Interviewer: The target is a helix-turn-helix domain-containing protein from Pseudomonadota.

Target sequence: MSVLGHLARNVRDRRQQQGWSQEGLAEHAGLHRTYVSGIEREKRNPTVTVVERLAGALETRPCCLLCPCAPRDEPRSCACAASNEAS

Starting binder: SMSLEEEAREALDMLKFYLRKAKEAMERGDYENAKFNADMAVSPAVFIPEILREMKRKGILTKEEMFKLIDEKLDDEEVRRELKRRYEELLRQ

Computed backbone of the complex, before any changes:
């Protein structure tokens, strides 16, 4: 799975955990809904600044959105989650 | 899957969205967000001519139908005029 695949999955999973539609996430991130849809379908290669805005809207860090770990409802094994605790 | 016409509509919607957000940010002096939204507008602005070229190649819309789509989706007269000019250039090629 490419880094765009990781991003798409992490954005989708975290958005769904928040109970948001793609339009809801787009509103919180200040992005167009079609741009968010394109990210989740791996049709967009966003800038790191866009990734930063998505992470802010999803209340996480950019590294967590790019992480190859599958963020399930309980992503205990993700190194990014462990890093948050050490900080 | 999306038809080429629907891709054109979405690209025009995105262009409108980011240009409006950039204009609003400029009016309030938020130049960082004005730049961000102007930068986000670049992608749809570049892709619209490519989509239009492909639609011409496949014969999907007449010139009149394309101009109607542009007028329907965009509020800014200068942007409408520029896109129509670009489309007419593609028709000559």
């Amino acid at each position: 799975m490419s880094v765009l695949g990781h991003l798409a999955r992490n954005v989708r999973d975290r958005r769904q955990q928040q109970g948001w539609s793609q339009e809801g996430l787009a509103e919180h991130a200040g992005l167009h809904r079609t741009y968010v849809s394109g990210i989740e379908r791996e049709k967009r290669n966003p800038t790191v600044t866009v990734v930063e805005r998505l992470a802010g809207a999803l209340e996480t860090r950019p590294c967590c959105l790019l992480c190859p770990c599958a963020p399930r409802d309980e992503p205990r094994s993700c190194a990014c989650a462990a890093s948050n605790e050490a900080s | 899957s999306m038809s080429l016409e629907e891709e054109a509509r979405e690209a025009l919607d995105m262009l409108k969205f980011y240009l409006r957000k950039a204009k609003e940010a400029m009016e309030r002096g938020d130049y960082e967000n004005a730049k961000f939204n102007a930068d986000m507008a670049v992608s749809p602005a570049v892709f619209i001519p490519e989509i239009l070229r492909e639609m011409k190649r496949k014969g999907i819309l007449t010139k009149e139908e394309m101009f109607k789509l542009i007028d329907e989706k965009l509020d800014d007269e200068e942007v409408r005029r520029e896109l129509k000019r670009r489309y007419e250039e593609l028709l000559r090629q």

Designer: Everything said here about binding, structures and outcomes alike, comes from computed predictions rather than measurements.

Interviewer: The first candidate is E10Q/Y18I/N33E. Binder E10 rests against target T34, Y18 against target L31 and H32, hydrogen-bonding to the H32 backbone, and N33 hydrogen-bonds to target R53.

Designer: It is inferior by the score, so the starting design remains the template. Q10 keeps T34 and E33 forms a salt bridge with R53, but I18 loses steady contact. Tyrosine's missing ring and hydroxyl may be responsible, though no replacement is isolated.

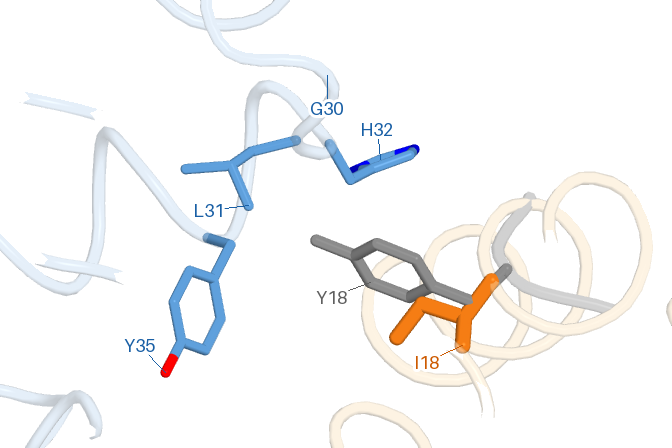
Y18I near target L31 and H32, with the old side chain gray, the new one orange and target residues blue. In every panel, a dashed line is a polar contact in that particular model; the text counts only contacts that most of the models share.

Interviewer: What about M14I/N33T? Binder M14 lies against target H32, T34, Y35 and R44, while N33 bonds to R53.

Designer: Far inferior by the score, with no reliable placement on the target. Both new side chains are shorter and branch near the backbone, so either might fall short.

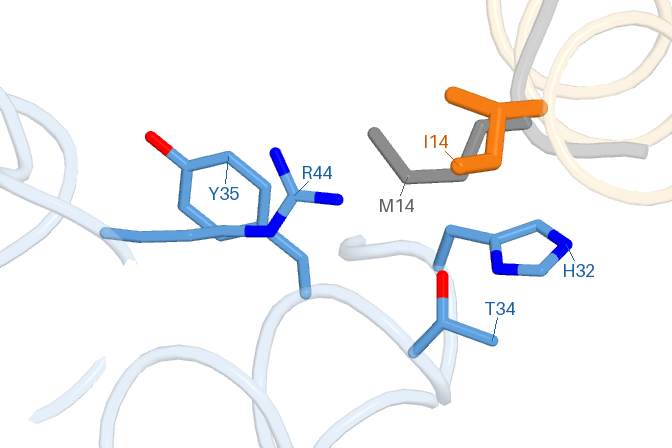
M14I beside target H32, T34, Y35 and R44.

Interviewer: And M26R/M40Q/A41T? Of these, only M40, in the binder's second helix, holds the target, at Y35 and V50.

Designer: That is inferior by the score. Q40 only grazes the patch, and despite new polar contacts from binder E10 and D13, M14 loses target T34. A polar amide probably suits this greasy spot poorly.

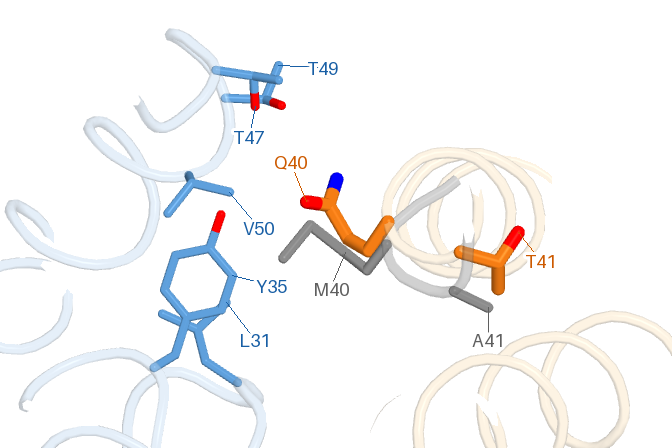
M40Q/A41T near target Y35, T47, T49 and V50.

Interviewer: Next is D13V/F17M/F36K. Binder D13 brushes target H32, F17 covers L31 and H32, and F36 sits against L31, T49, V50 and R53.

Designer: By the score it is far inferior, and the binder's position becomes uncertain. Both rings are gone, and lysine would bring positive charge beside target R53, a plausible liability.

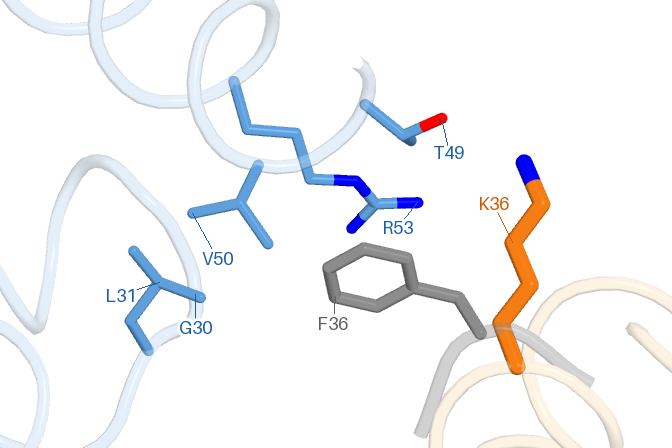
F36K laid onto the earlier pose, near target L31, T49, V50 and R53.

Interviewer: V46E changes a binder loop residue that has no steady target contact. What happens?

Designer: The score is essentially level, and the template stays. E46 makes no lasting contact either.

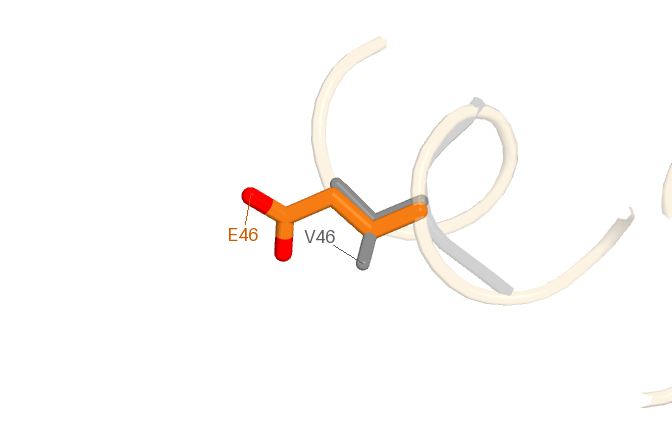
V46E, with no target residue close enough to draw.

Interviewer: What does M40I do, where methionine meets target Y35 and V50?

Designer: Alone, it makes the design far inferior by the score, without a trustworthy pose. Isoleucine is also hydrophobic, so methionine's reach and flexibility apparently matter.

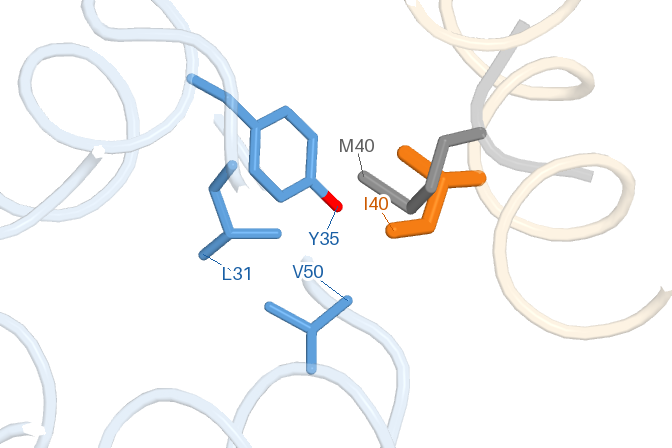
M40I near target L31, Y35 and V50.

Interviewer: And E10Q/M40V, changing the residues against target T34 and against Y35 and V50?

Designer: This pair is far inferior by the score, with no dependable docking. Valine branches like isoleucine and is shorter still, which fits the same explanation, although E10Q may contribute.

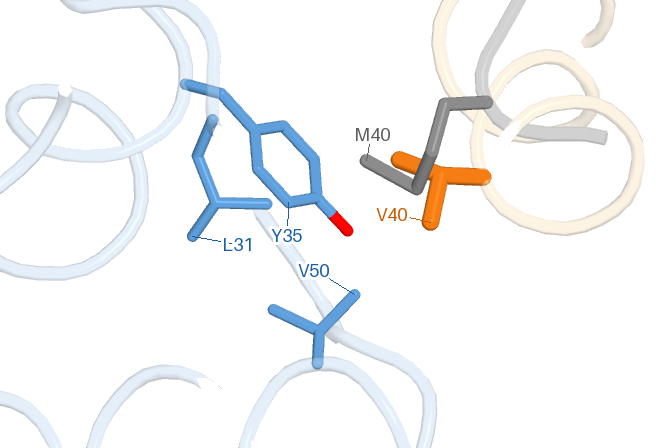
M40V near target L31, Y35 and V50.

Interviewer: Consider D13E/K73Y. D13 skims target H32, and K73, in the binder's fourth helix, has no steady target contact.

Designer: It roughly ties by the score and is not kept. The longer E13 reaches target R33 for a salt bridge, while binder M14 loses T34.

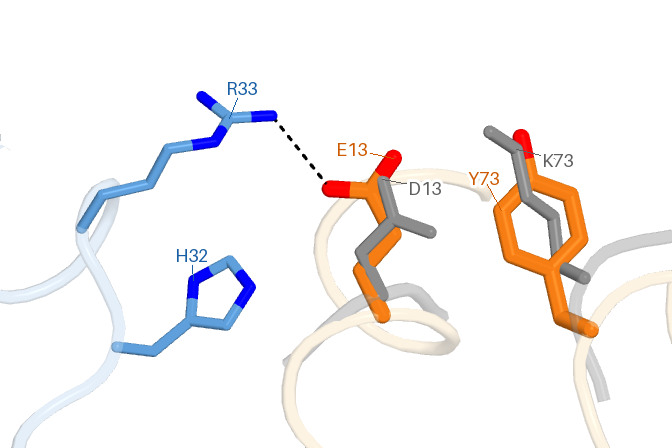
D13E/K73Y, with target H32 and R33.

Interviewer: How about K73Y alone, away from the interface?

Designer: Superior by the score, it becomes the template. Y73 stays off the target, but binder D13 now hydrogen-bonds to target H32. The effect is presumably indirect, and D13E seems to cancel it in the previous candidate.

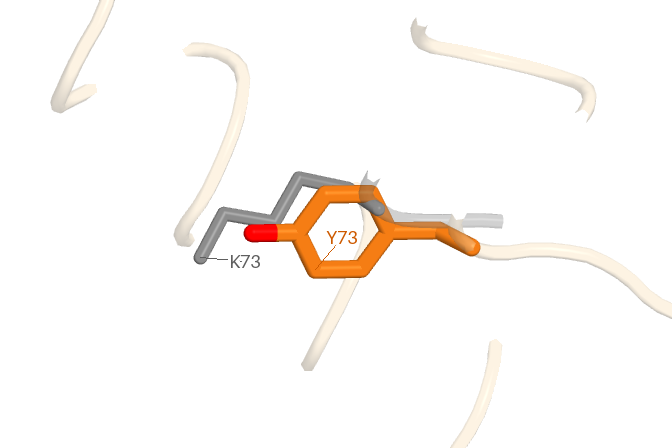
K73Y, with no target residue within drawing range.

Interviewer: L12V/E54Y alters the binder's first and third helices, at residues without steady target contact.

Designer: The pair is superior by the score and carries forward. Neither new residue engages the target, yet binder E10 gains a salt bridge to R33 and a hydrogen bond to T34, and binder A45 settles against Y35. The helices may sit slightly differently, but neither replacement can take sole credit.

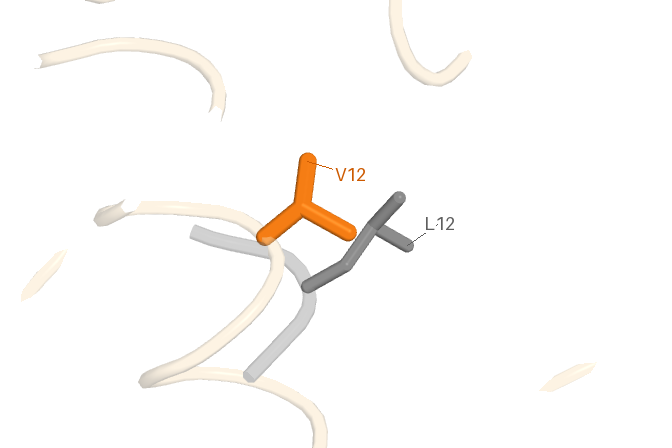
L12V, with no target residue near enough to show.

Interviewer: What of M14I/E27D/F47Y? Only M14 holds the target, through H32, T34, Y35 and R44.

Designer: The score rates it far inferior. I14 retains only H32, Y47 just brushes target R44, and the recently gained hydrogen bonds and A45 packing disappear. Both candidates containing M14I fare badly, suggesting that this site needs a long, unbranched chain.

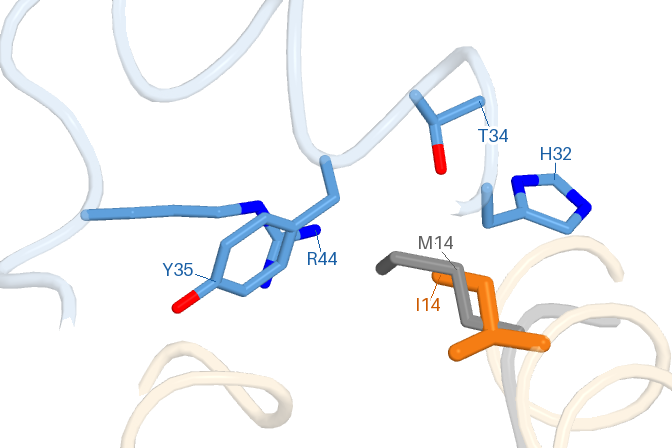
M14I beside target H32, T34, Y35 and R44.

Interviewer: Then E7D/E10L/A45V. Binder E7 pairs with target K43, E10 bonds to R33 and T34, and A45 touches Y35 while its backbone bonds to R44.

Designer: This is far inferior by the score. V45 preserves alanine's contacts, but D7 loses K43, and L10 merely leans on T34. Losing salt bridges to this positively charged stretch is the likely cost.

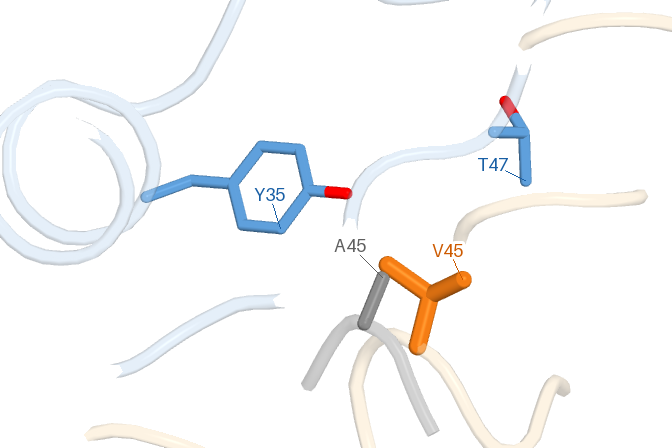
A45V near target Y35 and T47.

Interviewer: Y87F removes a hydroxyl in the binder's fifth helix, clear of the target. Does it matter?

Designer: Hardly: the score is comparable, and the template stands. F87 also stays clear, and the contacts don't explain why binder E10 loses its bridge to target R33.

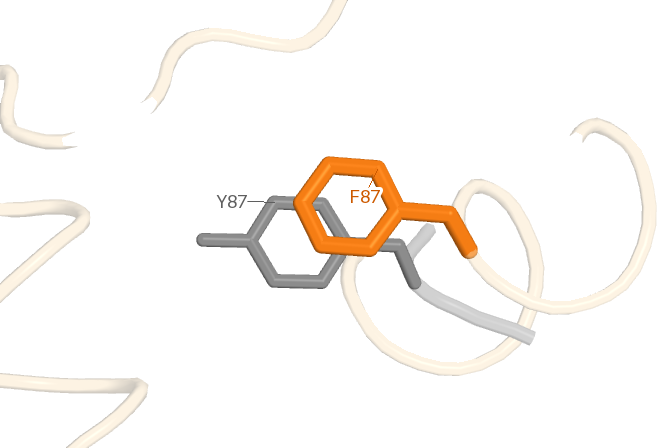
Y87F, with no target residue close enough to draw.

Interviewer: And N33D, where asparagine hydrogen-bonds to target R53?

Designer: It is about even by the score and is not adopted. D33 forms a salt bridge with R53, and binder K21 meets target G30. Perhaps water competes for these charges, leaving little advantage.

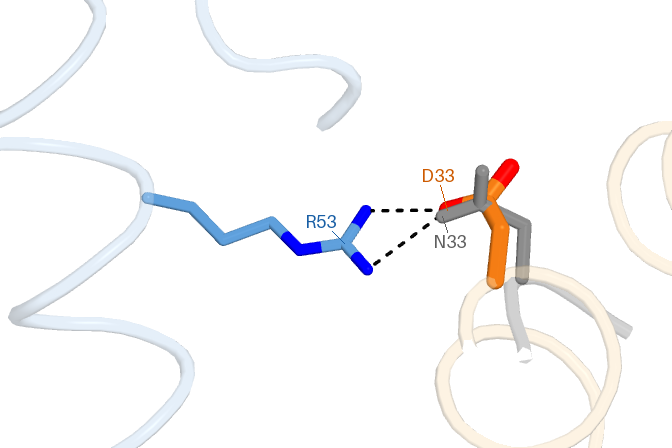
N33D beside target R53.

Interviewer: Take E10K/Y18M/F36Y. E10 bonds to target R33 and T34, Y18 holds L31 and H32, and F36 covers L31, T49, V50 and R53.

Designer: It comes out far inferior by the score, with no convincing pose. Lysine could repel R33, methionine cannot replace tyrosine's hydrogen bond, and a hydroxyl at 36 might crowd its site.

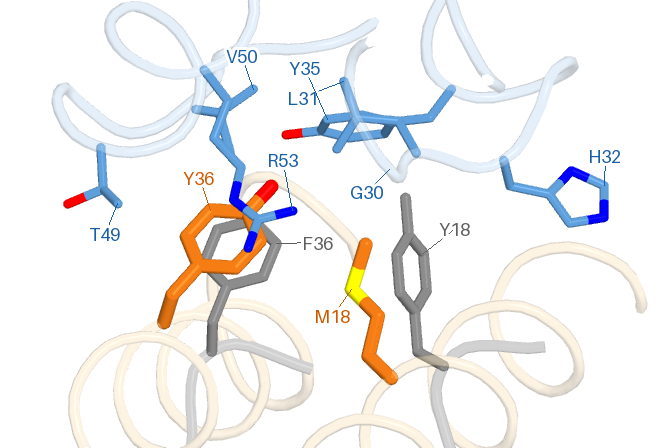
F36Y/Y18M near target L31, H32, V50 and R53.

Interviewer: What about V46E/Y87F? In this template V46 grazes target R44, and Y87 remains remote.

Designer: The combination is inferior by the score. E46 forms a salt bridge with R44, but binder A45 loses both Y35 and its backbone bond to R44. Since Y87F alone is neutral, the loop's altered fit is the likelier cause.

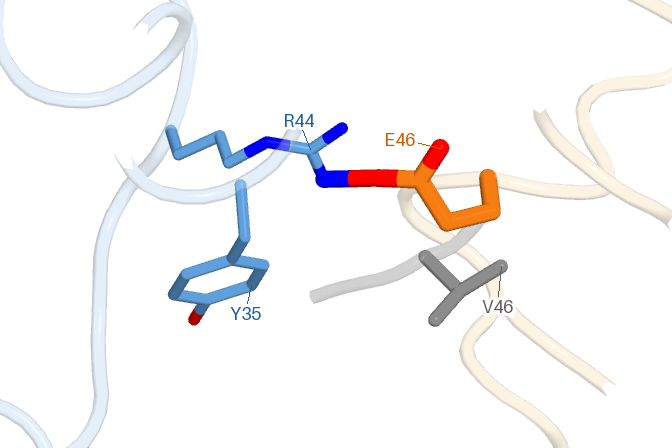
V46E near target Y35 and R44.

Interviewer: Now E7D/F17Y/F36V. E7 pairs with target K43, F17 lies on L31 and H32, and F36 on the patch around V50.

Designer: By the score, far inferior, and no pose is credible. Valine would leave much of phenylalanine's space empty, though the shortened acid or added hydroxyl could also hurt.

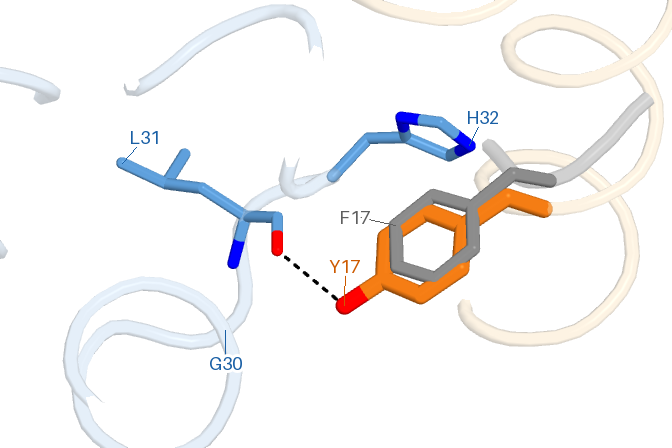
F17Y near target G30, L31 and H32.

Interviewer: And D13E/K21I/F36T? D13 hydrogen-bonds to target H32, K21 skirts G30, and F36 occupies that same patch.

Designer: The placement is unreliable and the candidate far inferior by the score. Small, polar threonine seems a poor substitute for the ring. Every candidate replacing F36 loses its pose, although each carries other replacements.

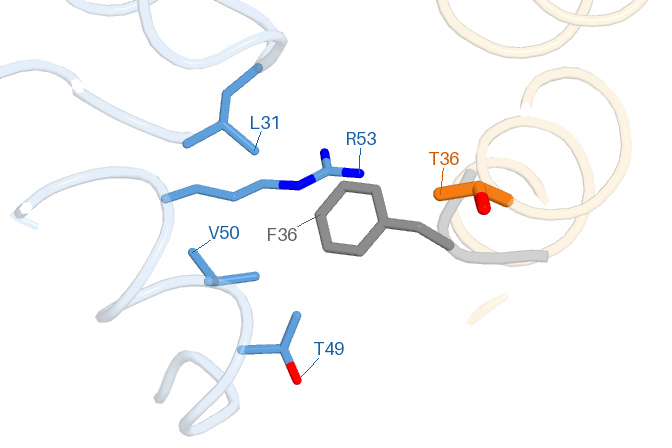
F36T near target L31, T49, V50 and R53.

Interviewer: How does L15I/V46E/F47V fare? Binder L15 and F47 lack steady target contact, and V46 grazes target R44.

Designer: It is superior by the score and becomes the template. I15 and V47 stay off the target, but E46 hydrogen-bonds to target Y35 and T47, lies against Y35, and takes over A45's backbone bond to R44. Binder D13 gains a salt bridge with target R33. Because V46E is neutral or unfavorable in earlier settings, its companions may let the loop reposition it.

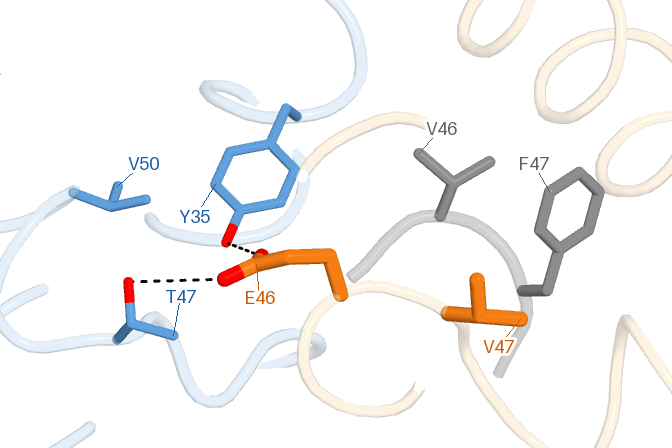
V46E/F47V near target Y35, T47 and V50, with the old binder laid onto the new pose.

Interviewer: Which design is best overall?

Designer: That one, carrying L12V/L15I/V46E/F47V/E54Y/K73Y. It is far superior to the start by the score, with a confidently predicted interface.

Its sequence is: SMSLEEEAREAVDMIKFYLRKAKEAMERGDYENAKFNADMAVSPAEVIPEILRYMKRKGILTKEEMFKLIDEYLDDEEVRRELKRRYEELLRQ

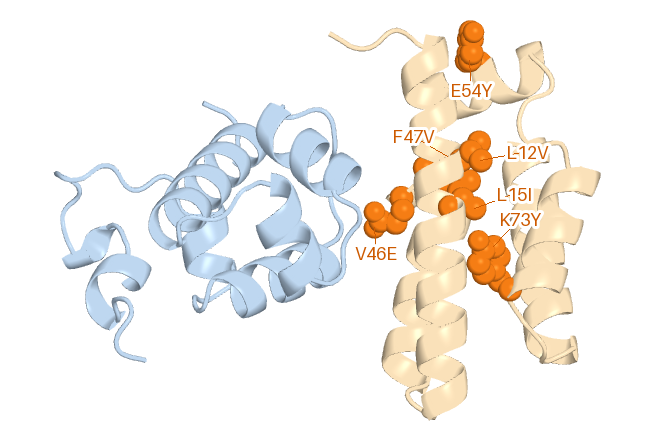
The final complex, with the target pale blue, the binder pale orange and changed side chains as orange spheres.

Interviewer: So what does this target want from a binder?

Designer: The predictions favor a hydrophobic center: flexible methionines at binder 14 and 40 against target Y35 and its neighbors, F17 and Y18 over target L31 and H32, and F36 across L31, T49, V50 and R53. The evidence is most direct for M40.

Around that center, they favor acids at binder 7, 10 and 13, facing target K43, R33 and H32, and asparagine or aspartate at 33 for target R53. Glutamate at 46 suits target Y35 and T47 in the loop setting that accompanies L15I/F47V, with binder I48 against target R44. Replacements outside the interface can also help, apparently indirectly.

They argue against branched substitutes for the methionines, polar residues in the center, giving up the aromatic rings, and positive charges facing the target's arginines. An added salt bridge alone does not guarantee better predicted binding.